# A nanobody against a pyridine nucleotide-disulphide oxidoreductase dimerisation domain

The target is a eukaryotic protein containing a pyridine nucleotide-disulphide oxidoreductase dimerisation domain, and the sequence shown may be only part of it.

Target sequence: MEYSDVSTTVFTPLEYGCVGYSEEAAVKKFGRENLKIFASEFTPLFWNFANRKGTCYAKLIVKKEDDVVIGFHYLGPDAAEVTQGFGVVIKLKAKKSDLDNVVGIHPSVAEEIVQMSTWK

Starting nanobody: QVKLEESGGGLVQAGGSLRLSCAASERPFRHSSDAWFRQAPGAEREFVAVIDTVFGEIYYADSVKGRFTISRDNAKVTVYLQMNNLKREDTAVYFCAVSNRFTLETRPEEYQYWGQGTQVTVSS

This is the structural model for those sequences.
Amino acid sequence: MEYSDVSTTVFTPLEYGCVGYSEEAAVKKFGRENLKIFASEFTPLFWNFANRKGTCYAKLIVKKEDDVVIGFHYLGPDAAEVTQGFGVVIKLKAKKSDLDNVVGIHPSVAEEIVQMSTWK
Amino acid sequence: QVKLEESGGGLVQAGGSLRLSCAASERPFRHSSDAWFRQAPGAEREFVAVIDTVFGEIYYADSVKGRFTISRDNAKVTVYLQMNNLKREDTAVYFCAVSNRFTLETRPEEYQYWGQGTQVTVSS
């Protein structure tokens, strides 16, 4: 029997989690030029071990003035758990530099988030 | 090769409406920011609206907020700009643009693909 499409189509339920400012709200309030927007896509390494495919997305919104993380957005698995952890980041007014100094738990989606280094 | 094609431009009376469409020949990126820009004669290209395909966030230039609506179809092949309550200052060539970023970018240099533009003319 020929499987006419032998490529794997991975239907991964992606969950949305957010805390703090949306990019739209932050731009409106602070001006785009006063923000650092970190955004990346990634495939969690542990999905490779499970033969799971797909892409997760994360966005951090940071004020240039004081380096404070004011927004977090995530589309991927376990969004409630991931977002709850980053909710503490927002509540404590942590700086992007604080995230840069954290040793990530490998492999995890949260590691990808704390390691984001390019912004626009 | 990705090609963007705008349509729906034309001549309209002030206060009227137009709906612009931008069709892509193929999906250029798994994620993108899709935007409309415009350029009046003798002016710099001006940001109008942007929508990201990941989080669904939208941002409008102040000059069009409340009058224009950016949207996408379910297949994410076509982006639209619904323009209501048009004014003479809305007269311009309108361009669609696509970026491989999923942020609300308002600067033209962040966009990799551009359409050739469609003329919108608002008469008195």
């Amino acid at each position: 029997m020929e499987y006419s499409d032998v490529s794997t189509t991975v239907f991964t339920p992606l969950e949305y989690g957010c805390v703090g400012y949306s990019e739209e709200a932050a731009v409106k309030k602070f001006g785009r030029e006063n923000l650092k927007i970190f955004a990346s896509e990634f495939t969690p390494l542990f999905w490779n071990f499970a033969n799971r495919k797909g892409t997760c997305y994360a966005k951090l919104i940071v004020k240039k003035e004081d380096d404070v993380v004011i927004g977090f957005h995530y589309l991927g698995p376990d969004a409630a758990e991931v977002t709850q952890g980053f909710g503490v980041v927002i509540k404590l007014k942590a700086k992007k530099s604080d995230l840069d100094n954290v040793v990530g738990i490998h492999p995890s989606v949260a590691e990808e988030i704390v390691q984001m280094s390019t912004w626009k | 090769q990705v090609k963007l094609e705008e349509s729906g431009g034309g001549l309209v009376q002030a206060g009227g409406s137009l709906r612009l469409s931008c069709a892509a020949s193929e999906r250029p990126f798994r994620h993108s920011s899709d935007a409309w820009f415009r350029q009046a004669p003798g002016a710099e290209r001006e940001f109008v609206a942007v929508i990201d395909t990941v989080f669904g966030e939208i941002y409008y230039a102040d000059s069009v907020k409340g009058r224009f609506t950016i949207s996408r179809d379910n297949a994410k092949v076509t982006v639209y700009l619904q323009m209501n309550n048009l004014k003479r200052e809305d007269t311009a060539v309108y361009f669609c643009a696509v970026s491989n970023r999923f942020t609300l970018e308002t600067r033209p240099e962040e966009y990799q693909y551009w359409g050739q533009g469609t003329q919108v003319t608002v008469s008195s």

The site spans a helix (target E23 to K28), several strands (including I37 to E41 and Y57 to K59) and nearby loops (including R32 and K120). Numbering runs sequentially along each chain, not by an antibody scheme.

Nothing is measured in a lab: structures and outcomes alike are computed. Each variant is built on and compared with the template, the best design so far. The first template is the starting nanobody, which the modelling cannot place reliably on the target.

## The binder's three CDR loops

Q: Binder R30 in CDR1 and T103 in CDR3 have no known partners. Following R30H+T103Y, how does predicted binding compare with the template's?

A: It is worse. Trading a long cation for histidine and a small polar side chain for tyrosine leaves the pose unresolved, so contacts cannot explain the loss.

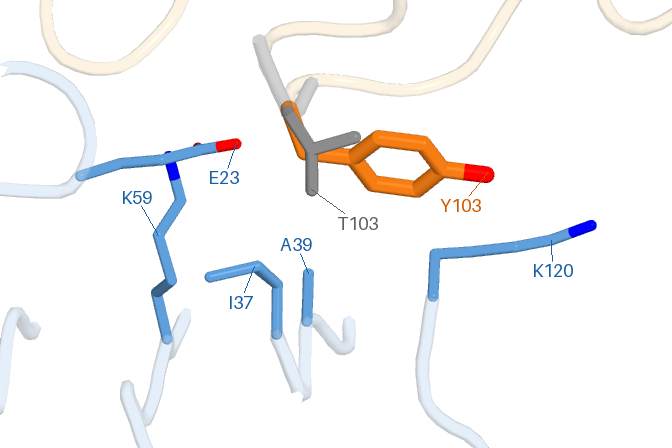
T103Y near target I37, A39 and K120, with the old side chain gray, the new one orange and target residues blue. Only one of the repeated predictions is pictured each time, with dashes for its possible hydrogen bonds; the text goes by what most predictions agree on, which may be fewer bonds.

Q: R101H+T103Y changes two CDR3 residues, neither with defined contacts. Does predicted binding get worse or better?

A: Worse, most likely. The loop gains two rings and loses a positive charge, but finds no dependable position.

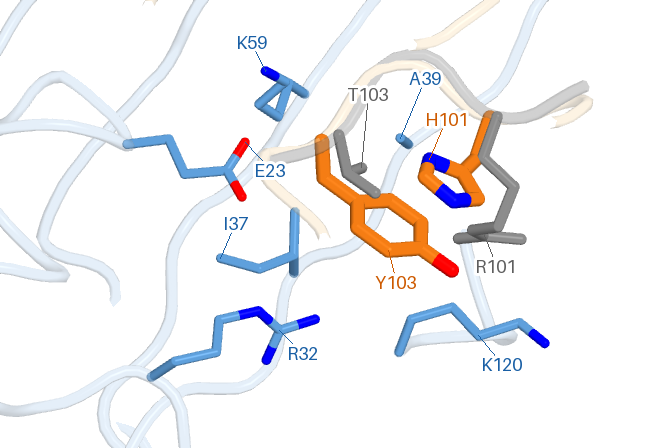
R101H+T103Y near target R32, I37, A39 and K120.

Q: Judge E57V+I58V, at two CDR2 positions with no established partners: does predicted binding drop?

A: Yes, it drops. The valines remove an acid and shorten a hydrophobic side chain. With the placement still uncertain, neither can be singled out.

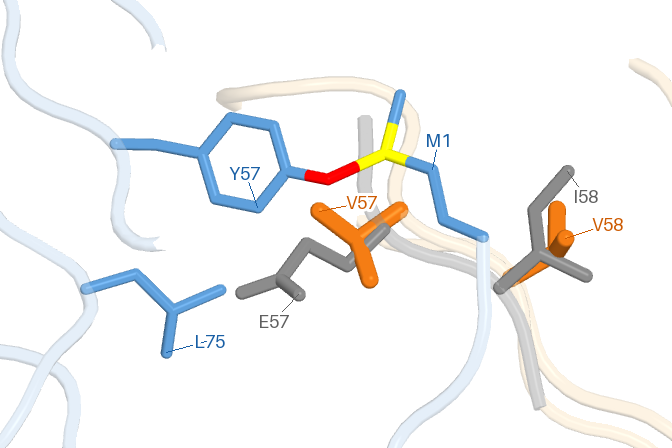
E57V+I58V near target M1, Y57 and L75, with the old binder laid onto the new pose.

Q: What does T103Y+L104K+E105Y, in a stretch of CDR3 whose contacts are unknown, do to predicted affinity?

A: It lowers it. The stretch becomes more aromatic and more positive, but no reliable interface appears to show why that hurts.

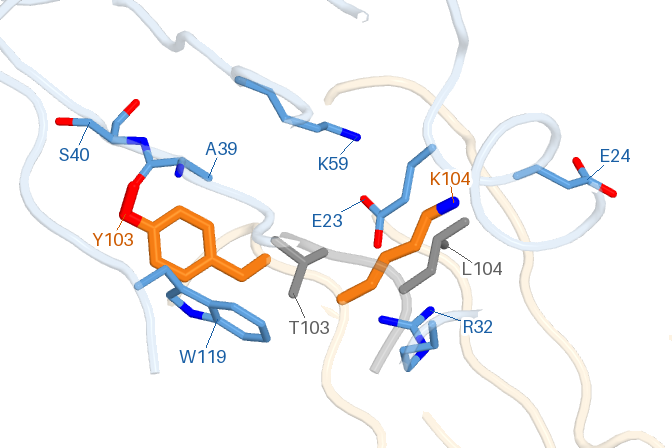
T103Y and L104K near target E23, E24, R32 and A39.

Q: Binder E57 in CDR2 and R101 and E110 in CDR3 are all charged, with no assigned partners. What does E57Y+R101K+E110F do to binding?

A: It is predicted to weaken binding. Two acids become aromatic while position 101 stays positive. The pose remains too doubtful to offer a reason.

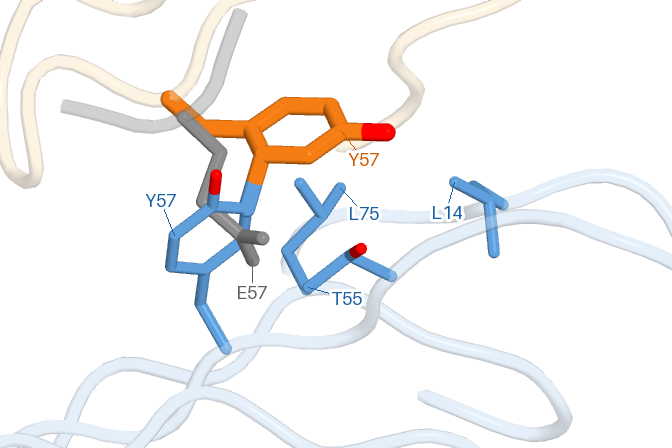
E57Y near target L14, T55, Y57 and L75, with the old binder laid onto the new pose.

## CDR3 and its neighbouring loops

Q: Is Y59L+L104R, which changes an unplaced residue in each of CDR2 and CDR3, an improvement or a regression?

A: A predicted regression. Both lysine and arginine at binder position 104 have now appeared in weaker variants, though never alone or in a trustworthy pose.

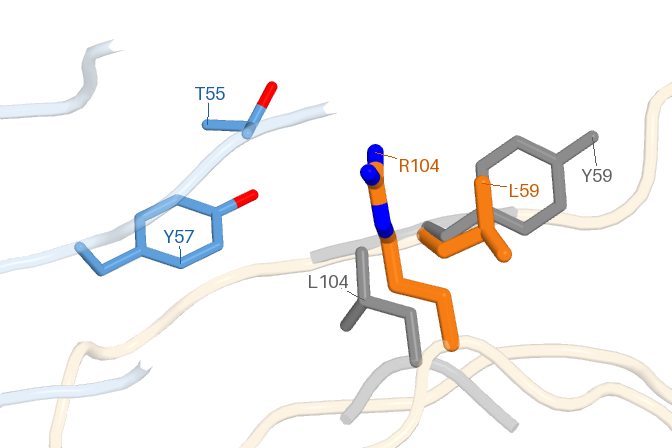
Y59L+L104R near target T55 and Y57, with the old binder laid onto the new pose.

Q: Following R30K+T103Y, again without known contacts for the old residues, how does the binder compare with the template?

A: It is expected to bind worse. Lysine keeps the CDR1 charge that histidine largely gives up, yet this pairing also fails to settle on the target.

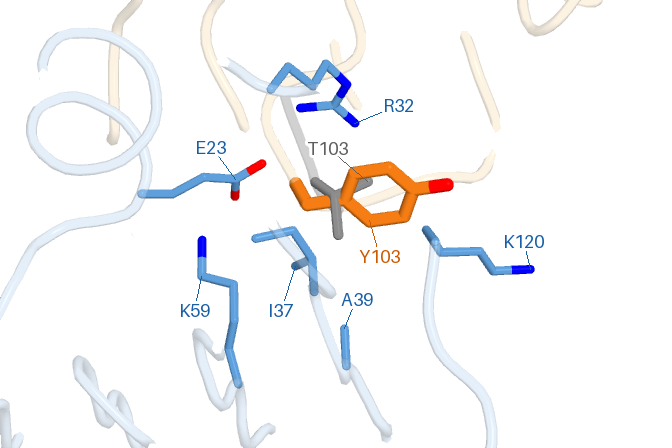
T103Y near target R32, I37, A39 and K120.

Q: F102Y+E105D adds a hydroxyl and shortens an acid in CDR3, where partners are undefined. Does predicted binding get worse or better?

A: Worse, most likely. Both mutations are conservative, and the uncertain pose leaves the cause open. The starting nanobody is still the template.

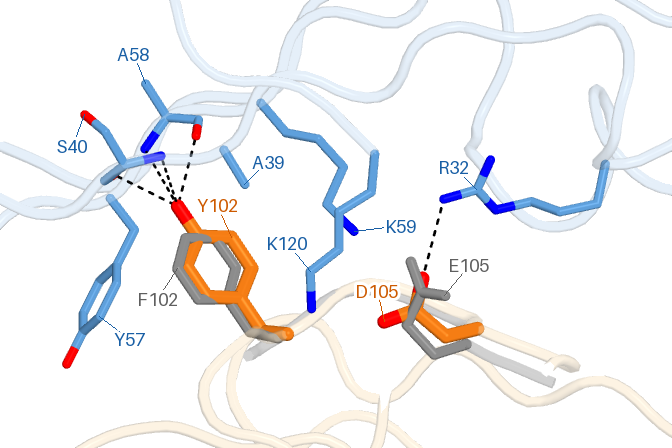
F102Y+E105D near target R32, Y57, K59 and K120.

Q: Judge D52E+Y59F+R101F, at two CDR2 positions and one in CDR3, none with assigned contacts: does predicted binding drop?

A: No, it climbs sharply, and a defined pose emerges. Binder E52 forms a salt bridge with target K59, F59 rests against target V27 and K28, and F101 lies against target K120.

Glutamate reaches one carbon farther than aspartate, which may bring the lysine within range. Removing the arginine may also ease the approach to a lysine-bearing surface. No mutation is tested alone, so they share the credit, and all three enter the template.

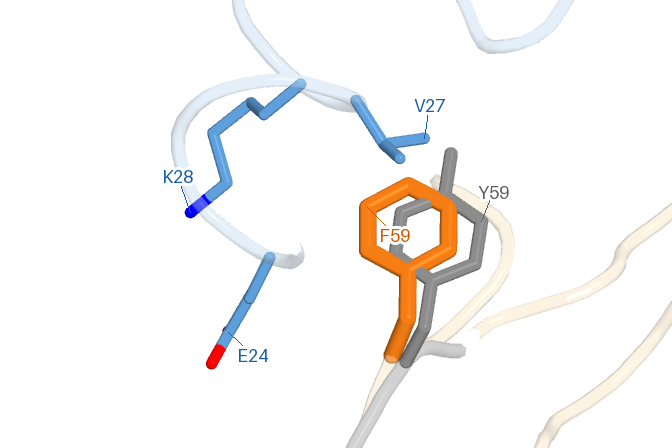
Y59F near target E24, V27 and K28.

Q: Binder R30 now forms a salt bridge with target E41, T103 touches target I37, and E105 pairs with target R32. What does R30H+T103Y+E105L do to predicted affinity?

A: It lowers it greatly. H30 only grazes target E41, T55 and Y57, and L105 only brushes target R32 and K120. Binder E110 also loses its salt bridge to K120.

Y103 spreads over target I37, A39 and K120, and binder R107 no longer sits by the like-charged R32. These gains apparently do not make up for so much lost charge pairing.

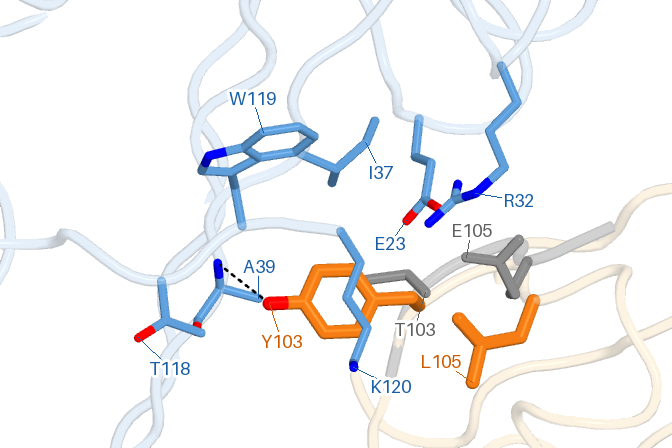
T103Y+E105L near target R32, I37, A39 and K120.

Q: Binder F101 leans on target K120, T103 touches target I37, and R107 sits near the like charge of target R32. What does F101R+T103Y+R107D do to binding?

A: It weakens predicted binding. D107 removes one repulsion but finds no lasting partner, while R101 creates another beside target K120. Y103 again covers target I37, A39 and K120, and binder L104 gains a backbone hydrogen bond to R32.

Binder E105, however, loses its salt bridge to R32, and F59 loses target K28. The new repulsion and these losses plausibly outweigh the gains.

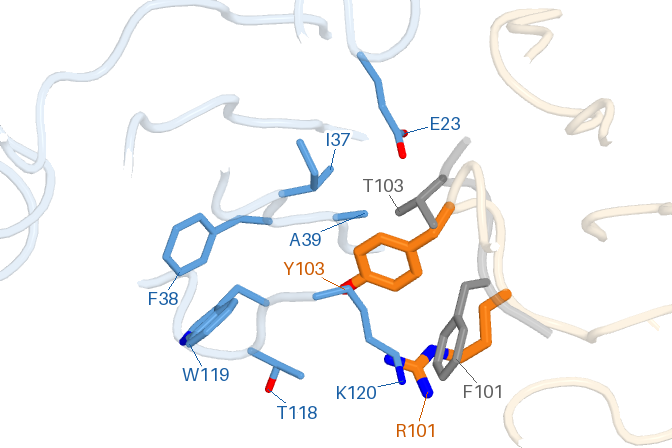
F101R and T103Y near target I37, A39 and K120.

## The loops facing the target's strands

Q: In CDR2, V54 touches target Y57, and F55 nestles among target Y16, Y57, K59, H73 and Y74. In CDR3, F101 meets target K120. Is V54I+F55Y+F101G an improvement or a regression?

A: A large predicted regression, and the defined pose is lost. The closely surrounded F55 may have no room for a hydroxyl, or position 54 for another carbon. Glycine may also loosen CDR3. This variant cannot separate those explanations.

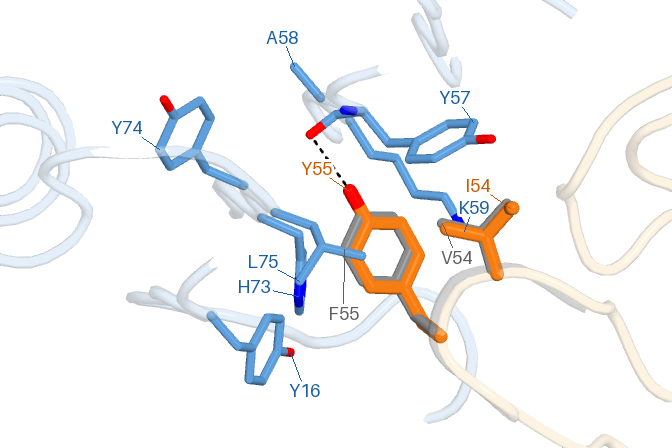
V54I and F55Y near target Y16, Y57, K59, H73 and Y74.

Q: Binder H31 in CDR1 hydrogen-bonds to target E41 and lies against E41 and Y57, while T103 touches target I37. Following H31R+T103Y, how does the binder compare with the template?

A: It is predicted to bind worse. R31 keeps both neighbours and forms a salt bridge with E41, and Y103 covers target I37, A39 and K120. Binder F101 shifts from K120 to target A39, S40 and E41.

The contacts look favorable and do not explain the decline. An added salt bridge does not guarantee a better design.

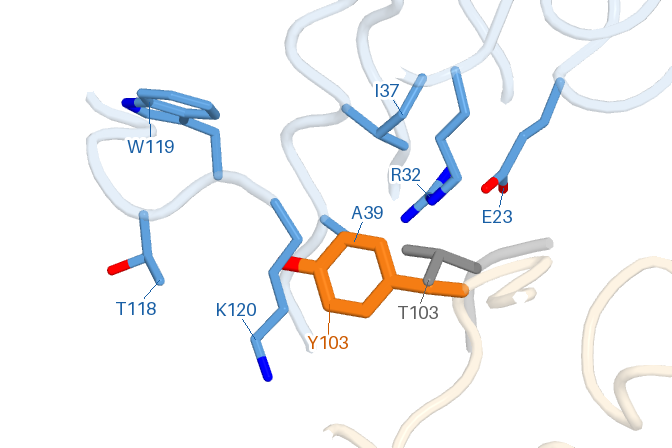
T103Y near target I37, A39 and K120.

Q: On this template, where binder R30 pairs with target E41 and T103 touches target I37, does R30H+T103Y make predicted binding worse or better?

A: Worse, most likely. H30 holds E41 by a hydrogen bond in place of the salt bridge. Y103 touches target I37 and K120, binder F101 loses K120, and the backbone of binder L104 bonds to target R32. The two rings may be competing for K120.

The earlier R30H+T103Y+E105L fares much worse and differs only by E105L, so leucine appears costly in that setting.

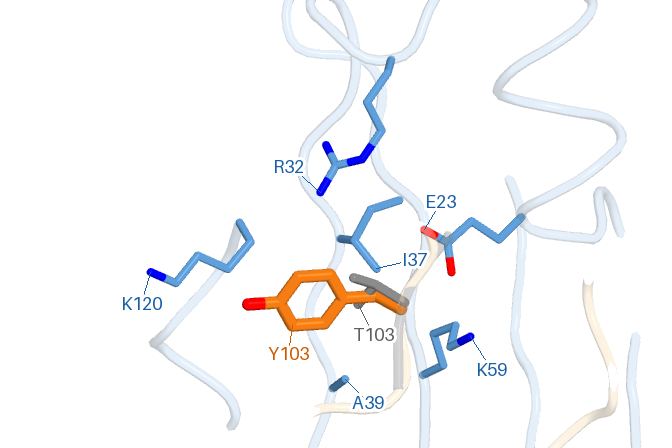
T103Y near target R32, I37 and K120.

## The charged edges of the site

Q: In CDR3, E105 forms a salt bridge with target R32, which T106 only skims. Judge E105L+T106Q: does predicted binding drop?

A: No, it climbs. L105 settles against target K120, and the longer Q106 lies along R32. Binder T103 gains a hydrogen bond to R32, and F101 adds target A39 and T118. The repulsion between binder R107 and R32 disappears, as does the salt bridge from binder E110 to K120.

Lysine and arginine have long hydrocarbon stems, so packing along them may substitute for charge pairing. Given its earlier cost, leucine seems to depend on its neighbours. Both mutations are carried forward.

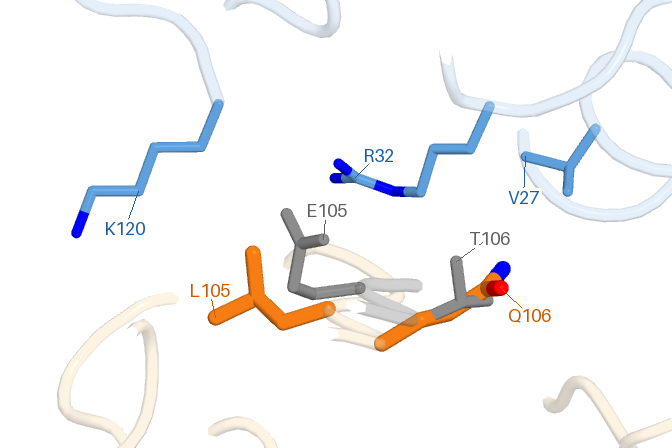
E105L+T106Q near target V27, R32 and K120.

Q: Binder F59 rests on target V27 and K28, S99 in CDR3 has no stable contact, and T103 bonds to target R32 and touches I37. What does F59Y+S99G+T103Y do to predicted affinity?

A: It raises it. The restored Y59 adds target E24 to V27 and K28. Y103 covers target I37, A39 and K120 and now hydrogen-bonds to the backbone of I37 and A39. Binder L105 adds target R32, and E110 regains its salt bridge to K120, while F101 leaves the interface.

Tyrosine at 103 appears in many weaker variants, none showing those backbone bonds. G99 makes no lasting contact, but its flexibility, along with L105 and Q106, may let the ring seat properly. The three mutations share the credit and join the template.

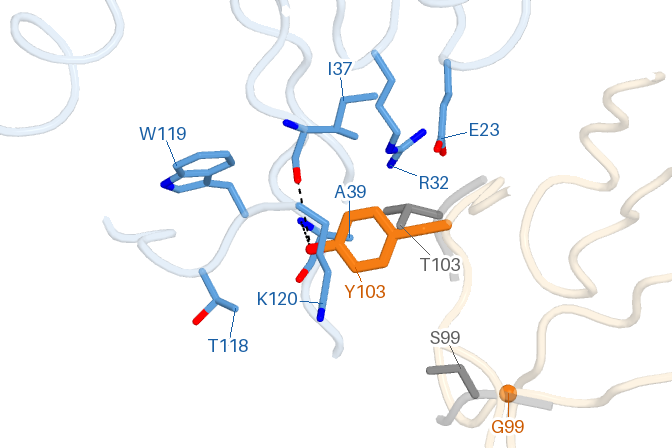
S99G and T103Y near target I37, A39 and K120.

Q: Binder R30 forms a salt bridge with target E41 and both touches and hydrogen-bonds to target T55. F101 has no persistent partner. What does R30H+F101N do to binding?

A: Nothing notable; predicted binding holds steady. H30 merely grazes target Y57, N101 stays free, and binder Y103 adds target E23. The rest of the interface seems able to manage without the R30 salt bridge or the ring at 101, although the two mutations could offset each other. The template is unchanged.

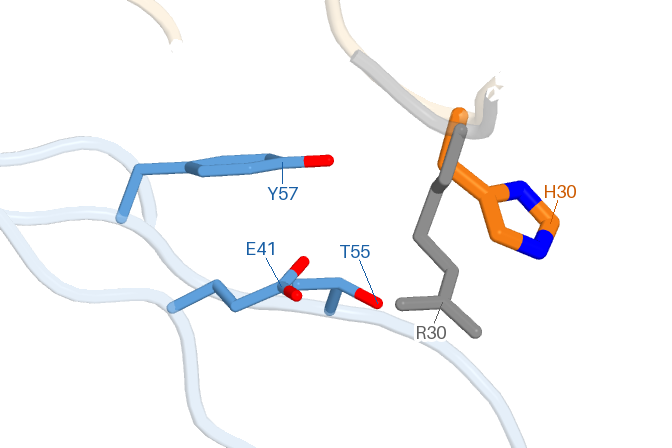
R30H near target E41, T55 and Y57.

## What the target asks of a binder

The best design carries D52E+S99G+R101F+T103Y+E105L+T106Q, with position 59 back at tyrosine. It is predicted to bind far better than the start, and its interface is modelled with moderate confidence.

Final nanobody: QVKLEESGGGLVQAGGSLRLSCAASERPFRHSSDAWFRQAPGAEREFVAVIETVFGEIYYADSVKGRFTISRDNAKVTVYLQMNNLKREDTAVYFCAVGNFFYLLQRPEEYQYWGQGTQVTVSS

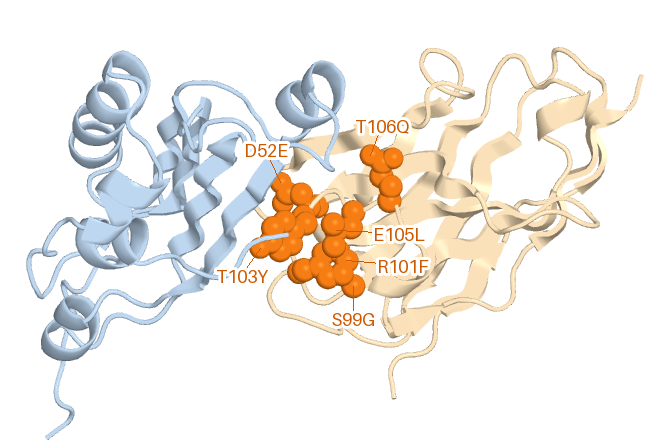
The final complex, with the target pale blue, the binder pale orange and side chains that differ from the start as orange spheres.

The predictions favor aromatic rings against the target's strands. Binder F55, beside the small V54, fills the patch around target Y16, Y57 and H73. Binder F102 lies across target A39, S40, Y57 and K59, and Y103 combines packing with hydrogen bonds to the strand backbone. On the target's helix, the models favor a ring at binder 59 and leucine at 104.

They also favor acids facing the target's lysines: binder E52 and E57 at K59, and E110 at K120. E57 adds hydrogen bonds around target S22 to E24, despite the nearby charge of E23. In CDR1, hydrogen-bond donors H31 and R30 meet target E41, though R30 looks replaceable in the final setting.

The predictions argue against a positive charge at binder 101 near target K120, and against enlarging 54 and 55 while stripping 101 to glycine. Since the evidence comes from combined mutations, they favor treating CDR3 as a unit: Y103 and L105 fare best alongside G99 and Q106, and both appear in weaker designs without them.